# Fitting a helical minibinder to a Vibrio response regulator

How can a small protein cover a greasy surface that is ringed by charges? That was the problem posed by this site on a response regulator from Vibrio. It offered aromatic and aliphatic side chains to bury, but among them lay glutamates and an arginine, which generally need water or a polar partner.

The target sequence was: MMKHKILVIDDSMLCLSLIKTLIKESYFYHSVDLTLCDNASIAIDKLSKHTYDIVVTDIVMPEFNGYELITHIKQNYQVPVIAISSGYGERDPALVLEAAKEFGADDTLYKFDLKNDLVNVLSLYIKQAA

The starting binder, 67 residues long, was: QSAKAQISLPREENMKRFFANVDELEAKGFSRKEAIKKGMPLFLKLQAKLNKKAAKIEAAEAKRKGQ

Every structure and every effect on binding described here came from computer prediction, and none from a laboratory measurement.

## 1. M15F and R32Q

Binder Met15, in the first helix, lay against target Asn65, Tyr67 and Tyr88. Arg32, in the second helix, touched target Leu95 and formed a salt bridge with Glu98. With both changed, the design was predicted to bind more weakly than the start.

Phe15 kept the methionine's partners and also reached target Ile59 and Val60. Gln32, however, held only Leu95, and binder Ile36 slipped off that leucine. Losing the salt bridge may have outweighed the ring's extra reach.

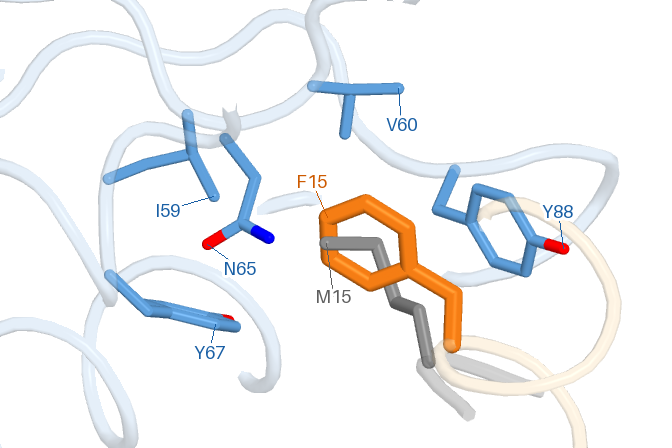
M15F beside target Ile59, Val60, Asn65, Tyr67 and Tyr88, with the old side chain gray, the new one orange and target residues blue. Throughout, dashed lines are the polar contacts of just the one model drawn; the text counts only contacts that most of the models share.

## 2. A5E and S8L

Early in the binder's first helix, Ala5 had no steady contact with the target, and Ser8 only grazed target Pro62. This pair of changes gave tighter predicted binding and was carried forward as the best design so far.

Leu8 rested against target Pro62 and Glu63, while Glu5 found no lasting partner. The leucine was the likelier contributor, since it could cover a proline ring and a glutamate's carbon stem, but neither change was tested alone.

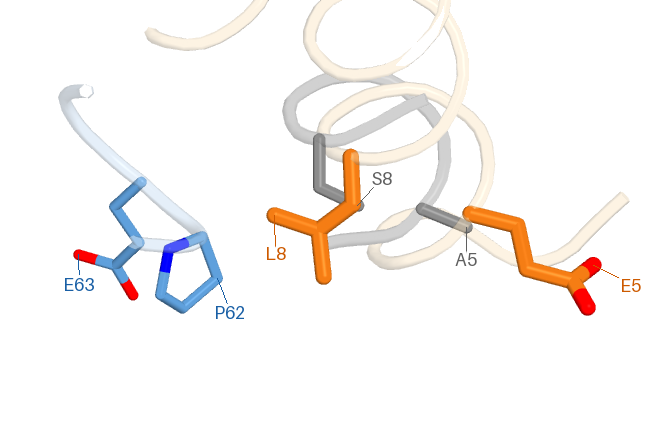
S8L and A5E, shown with target Pro62 and Glu63.

## 3. R11Y and M40Q

Binder Arg11 leaned on target Glu63 and hydrogen-bonded to its backbone. Met40, in the second helix, touched target Glu102 and Phe103. Predicted binding was weaker than for the best design so far.

Tyr11 made no steady contact. Gln40 kept both neighbors and added a hydrogen bond to the Glu102 backbone, while target Asn65 traded its contact with binder Met15 for closer contact with Gln47. Losing the hold on Glu63, or setting a polar amide beside Phe103, could have been the cost.

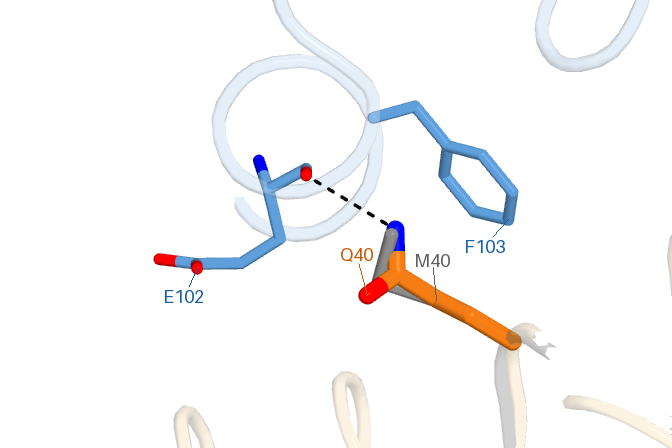
M40Q next to target Glu102 and Phe103.

## 4. A20F and N51L

In the binder's first helix, Ala20 brushed target Arg91; in the second, Asn51 hydrogen-bonded to target Glu68. The model expected this design to bind more weakly.

Phe20 still only brushed Arg91, and Leu51, whose side chain cannot hydrogen-bond, hardly met Glu68. Binder Arg11 gained a salt bridge with Glu68, but Leu8 left target Pro62 and Gln47 lost its hydrogen bond to target Asn65. The added hydrophobic bulk apparently found little to bury.

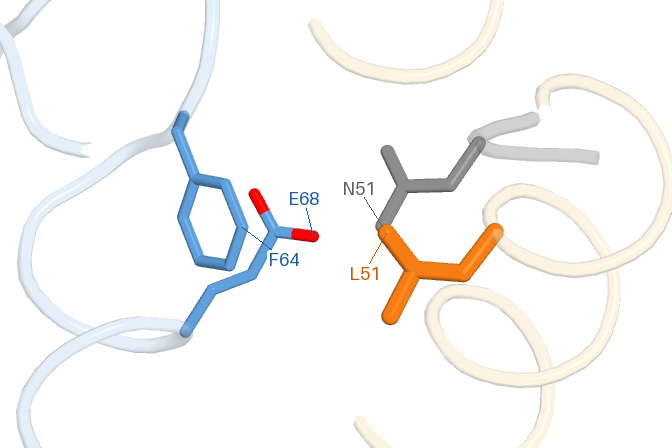
N51L near target Phe64 and Glu68.

## 5. F18V and N51T

Binder Phe18 sat against target Ala99 and Phe103, and its change was paired with another at Asn51, the partner of target Glu68. The design was predicted to bind far more weakly, and no reliable arrangement of the complex emerged.

New contacts therefore could not be read. Valine may have been too short to fill the ring's place, though threonine could have shared the blame.

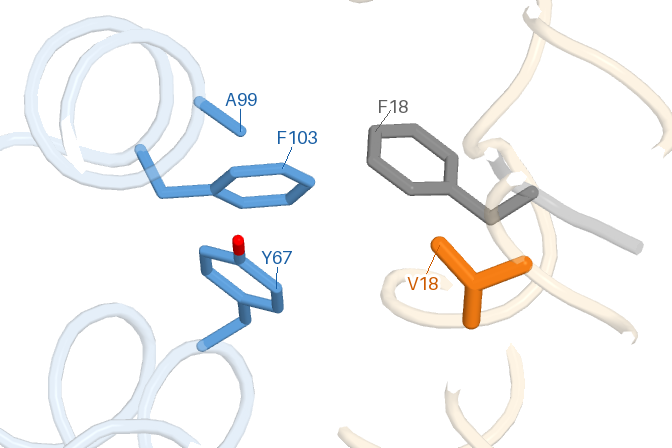
F18V with target Tyr67, Ala99 and Phe103.

## 6. K16F and Q47F

Binder Lys16 lay along target Tyr88. Gln47, in the second helix, hydrogen-bonded to target Asn65 and touched Glu68. Making both phenylalanine weakened predicted binding greatly.

Phe16 was left with a backbone hydrogen bond to Tyr88. Phe47 met target Phe64 and Glu68, but binder Asn51 lost its bond to Glu68, and Leu8 left target Pro62. A ring at position 47 plausibly deprived the carboxylate of polar company.

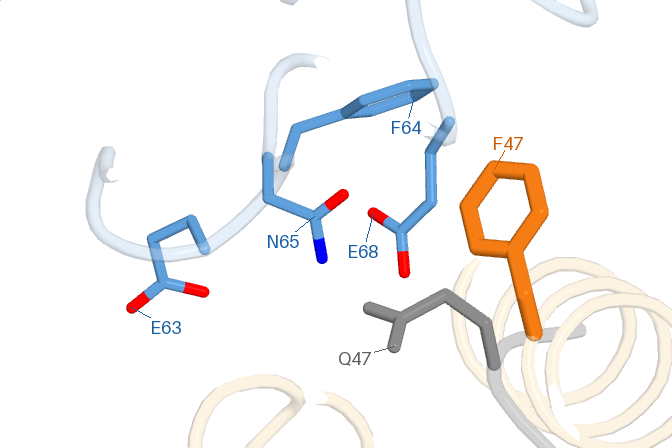
Q47F among target Glu63, Phe64, Asn65 and Glu68.

## 7. L8T and F19D

Binder Leu8 covered target Pro62 and Glu63, while Phe19 nestled among target Tyr67, Tyr88, Arg91, Leu95 and Val96. Much weaker binding was predicted, with no trustworthy placement of the binder.

Aspartate would put a charge into a largely hydrophobic pocket, an expensive place to shed water. That seemed the likeliest cause, although the change at position 8 was not separated from it.

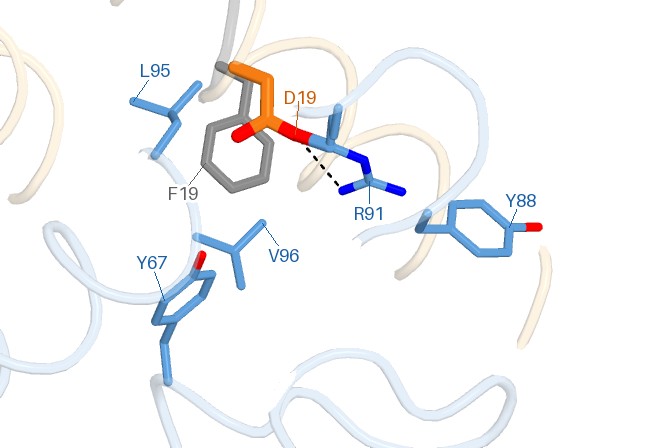
F19D amid target Tyr67, Tyr88, Arg91, Leu95 and Val96.

## 8. D23A and N51Y

Binder Asp23, in the first helix, formed a salt bridge with target Arg91, and Asn51 had its hydrogen bond to target Glu68. The resulting design was expected to bind far more weakly.

Ala23 and Tyr51 scarcely reached those partners, and binder Gln47 lost its bond to target Asn65. Giving up polar anchors on both helices, with nothing in return, probably explained the drop.

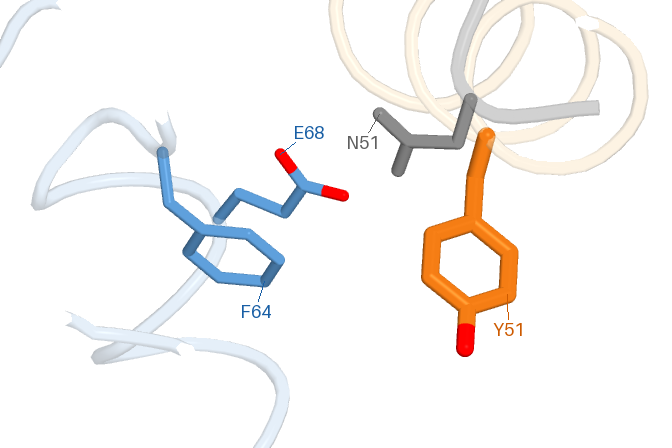
N51Y near target Phe64 and Glu68.

## 9. R11E and N51T

Here the binder's Arg11, bonded to the backbone of target Glu63, changed along with Asn51, bonded to target Glu68. Predicted binding became much weaker.

Each replacement made only glancing contact with its glutamate. Binder Leu8 left target Pro62, and both Met15 and Gln47 lost their hold on target Asn65. Glu11 may have been repelled by the acidic loop, and threonine was perhaps too short to bond as asparagine had.

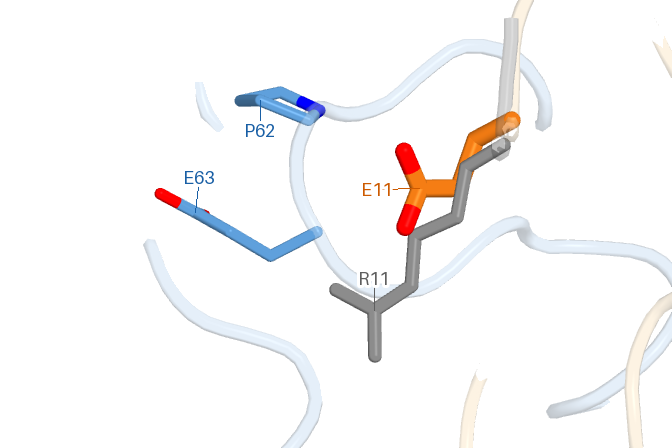
R11E beside target Pro62 and Glu63.

## 10. L8E and D23P

Binder Leu8 had rested on target Pro62 and Glu63, and Asp23 had paired with target Arg91. This design, the model predicted, bound more weakly.

Glu8 brought a like charge close to Glu63, and Pro23 had no stable contact. Binder Phe19 left Arg91, and Gln47 lost its bond to target Asn65. Binder Arg32 lost its snug fit against target Glu98 but gained a salt bridge to Asp92, while Val22 reached target Leu95. Repulsion, the missing Arg91 pairing and proline's strain on a helix could each have contributed.

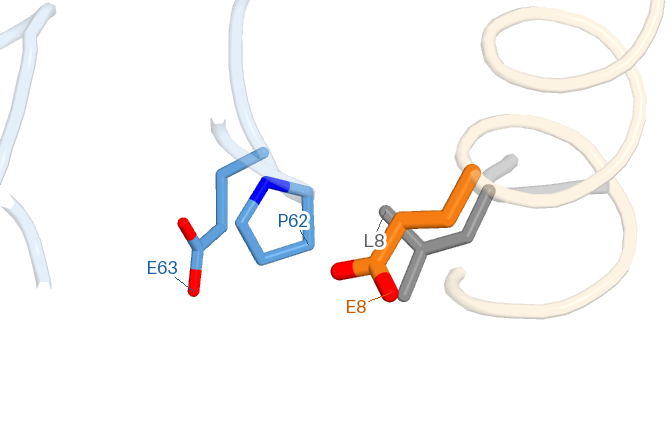
L8E with target Pro62 and Glu63.

## 11. L8F and E12D

Binder Leu8, against target Pro62 and Glu63, changed together with Glu12, which shared a backbone hydrogen bond with target Tyr88. The prediction was for weaker binding.

Asp12 preserved that bond, but Phe8 made no lasting contact. This suggested that shape mattered at position 8, and that being hydrophobic was not enough.

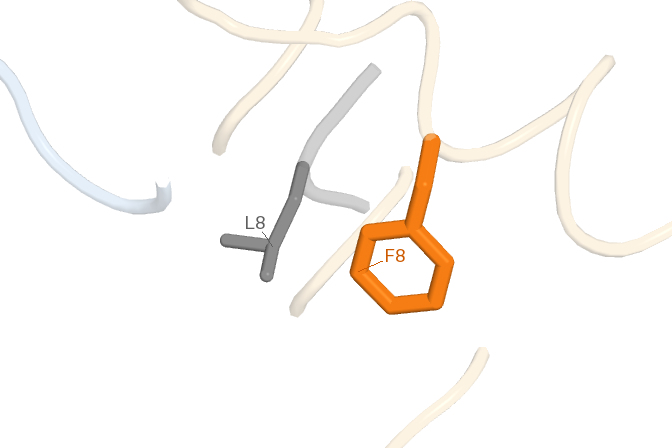
L8F, with the old binder laid onto the new pose and no target residue close enough to be drawn.

## 12. R32W and M40F

In the binder's second helix, Arg32 touched target Leu95 and paired with Glu98, while Met40 lay on target Glu102 and Phe103. The aromatic version was predicted to bind far more weakly, and the model could not place it confidently.

Tryptophan could not supply a salt bridge, and rigid rings may have fitted poorly where flexible chains had been. Without a dependable structure, both ideas remained conjecture.

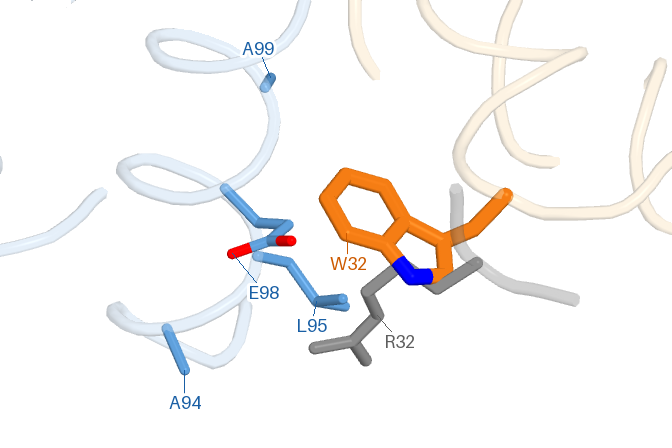
R32W with target Ala94, Leu95, Glu98 and Ala99.

## 13. L44F and N51H

Farther along that helix, binder Leu44 touched target Thr71 and Phe103, and Asn51 bonded to target Glu68. Changing both weakened the predicted binding.

Phe44 kept the same neighbors, and His51 retained the hydrogen bond while also touching target Phe64. Binder Gln47 lost its bond to target Asn65, but otherwise the contacts offered little explanation.

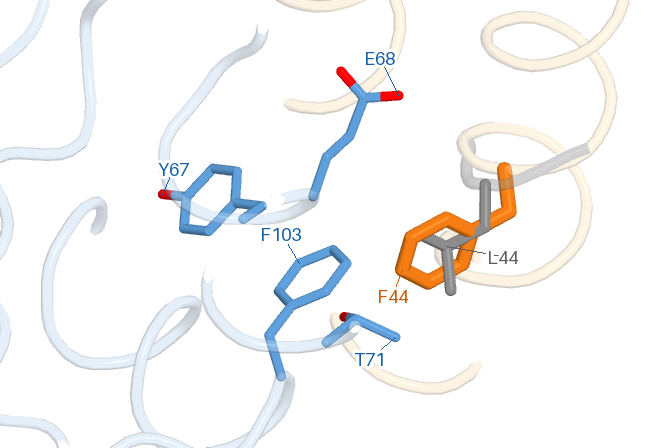
L44F among target Tyr67, Glu68, Thr71 and Phe103.

## 14. E12Q and K33F

Binder Glu12 had its backbone hydrogen bond with target Tyr88, and Lys33, in the second helix, lay against target Glu102. The modelled binding came out far weaker.

Gln12 only skimmed target Pro62 and Tyr88, while Phe33 stayed against Glu102. Binder Val22 gained target Leu95, and Arg32 lost its close fit with target Glu98. The lost bond may have mattered, as may the removal of a positive charge beside the target's glutamates.

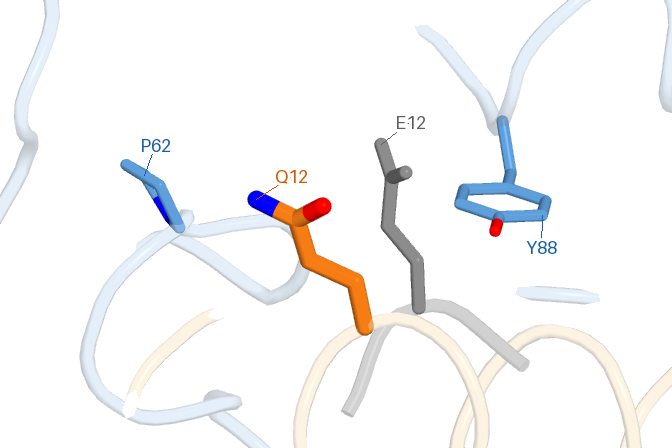
E12Q near target Pro62 and Tyr88.

## 15. R11A and M40L

Binder Arg11 held target Glu63, and Met40 spanned target Glu102 and Phe103. With these replaced, the design was expected to bind much more weakly, and its position on the target was uncertain.

Alanine was presumably too small to reach Glu63, and branched leucine may not have followed methionine's path. Their separate effects could not be told apart.

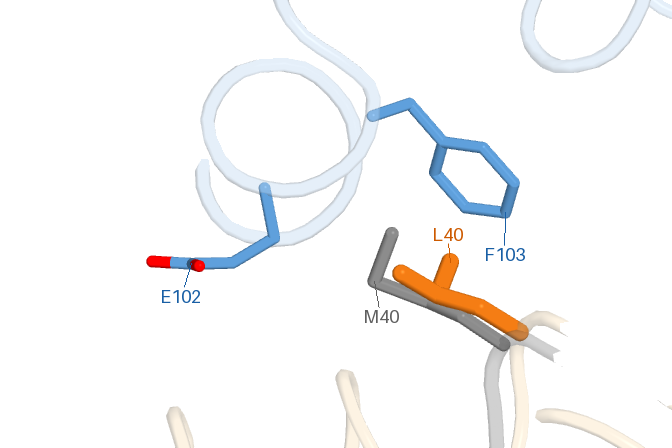
M40L next to target Glu102 and Phe103.

## 16. R11Y and M15F

In the binder's first helix, Arg11 bonded to the backbone of target Glu63, and Met15, a turn away, touched target Asn65, Tyr67 and Tyr88. This combination was predicted to bind more tightly and became the best design so far.

Tyr11 lay against Glu63, and Phe15 added target Val60 to the methionine's partners. Glu63 also gained a salt bridge from binder Lys4 and a backbone hydrogen bond from Gln47, while binder Val22 reached target Leu95. Leu8 gave up target Pro62, Leu44 left target Thr71, and Gln47 released target Asn65.

Both changes had appeared in designs with weaker predicted binding, in different company. Perhaps those other changes had been the liability, or perhaps the neighboring rings settled the helix together.

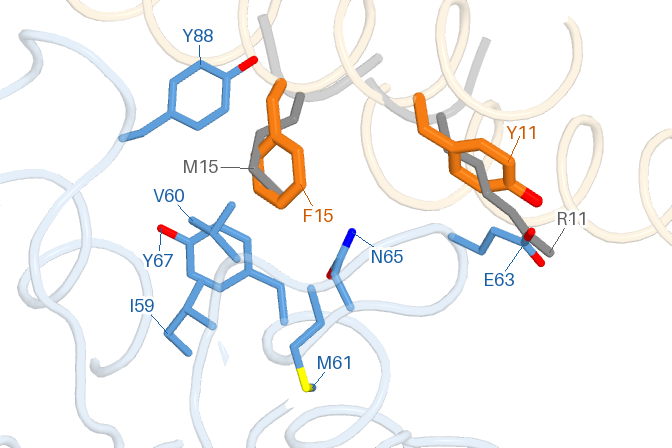
M15F and R11Y with target Ile59, Val60, Met61, Glu63, Asn65, Tyr67 and Tyr88.

## What this target wants from a binder

The best design overall was design 16, carrying A5E, S8L, R11Y and M15F. It was predicted to bind far more tightly than the start, with a confidently modelled interface.

Its sequence was: QSAKEQILLPYEENFKRFFANVDELEAKGFSRKEAIKKGMPLFLKLQAKLNKKAAKIEAAEAKRKGQ

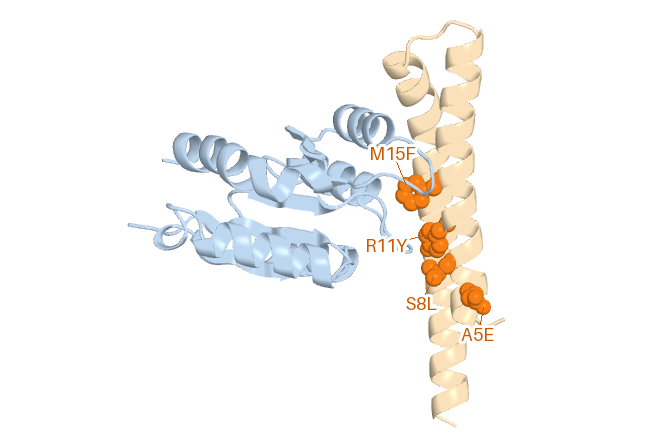
The whole final complex, with the target pale blue, the binder pale orange and side chains that differ from the start as orange spheres.

Because changes came in pairs, the lessons for single positions remained inferences. The predictions favored a hydrophobic center: binder Phe15 and Phe19 against target Tyr67 and Tyr88, Phe18, Met40, Phe43 and Leu44 around target Phe103, and Ile36 over target Leu95 and Ala99.

At the rim, they favored complementary polar groups: binder Asp23 for target Arg91, Arg32 for Glu98, Lys33 beside Glu102, and the amides of Gln47 and Asn51 for Glu68. Glu12 kept its backbone bond with target Tyr88. Target Glu63 was best served by binder Leu8 and Tyr11, in the company of Phe15, with Lys4 supplying the opposite charge.

The predictions argued against acids at binder positions 8, 11 and 19, a small side chain at 18, and any of the tested replacements for Met40 or Asn51. Above all, they discouraged trading the rim's salt bridges and hydrogen bonds for hydrophobic bulk.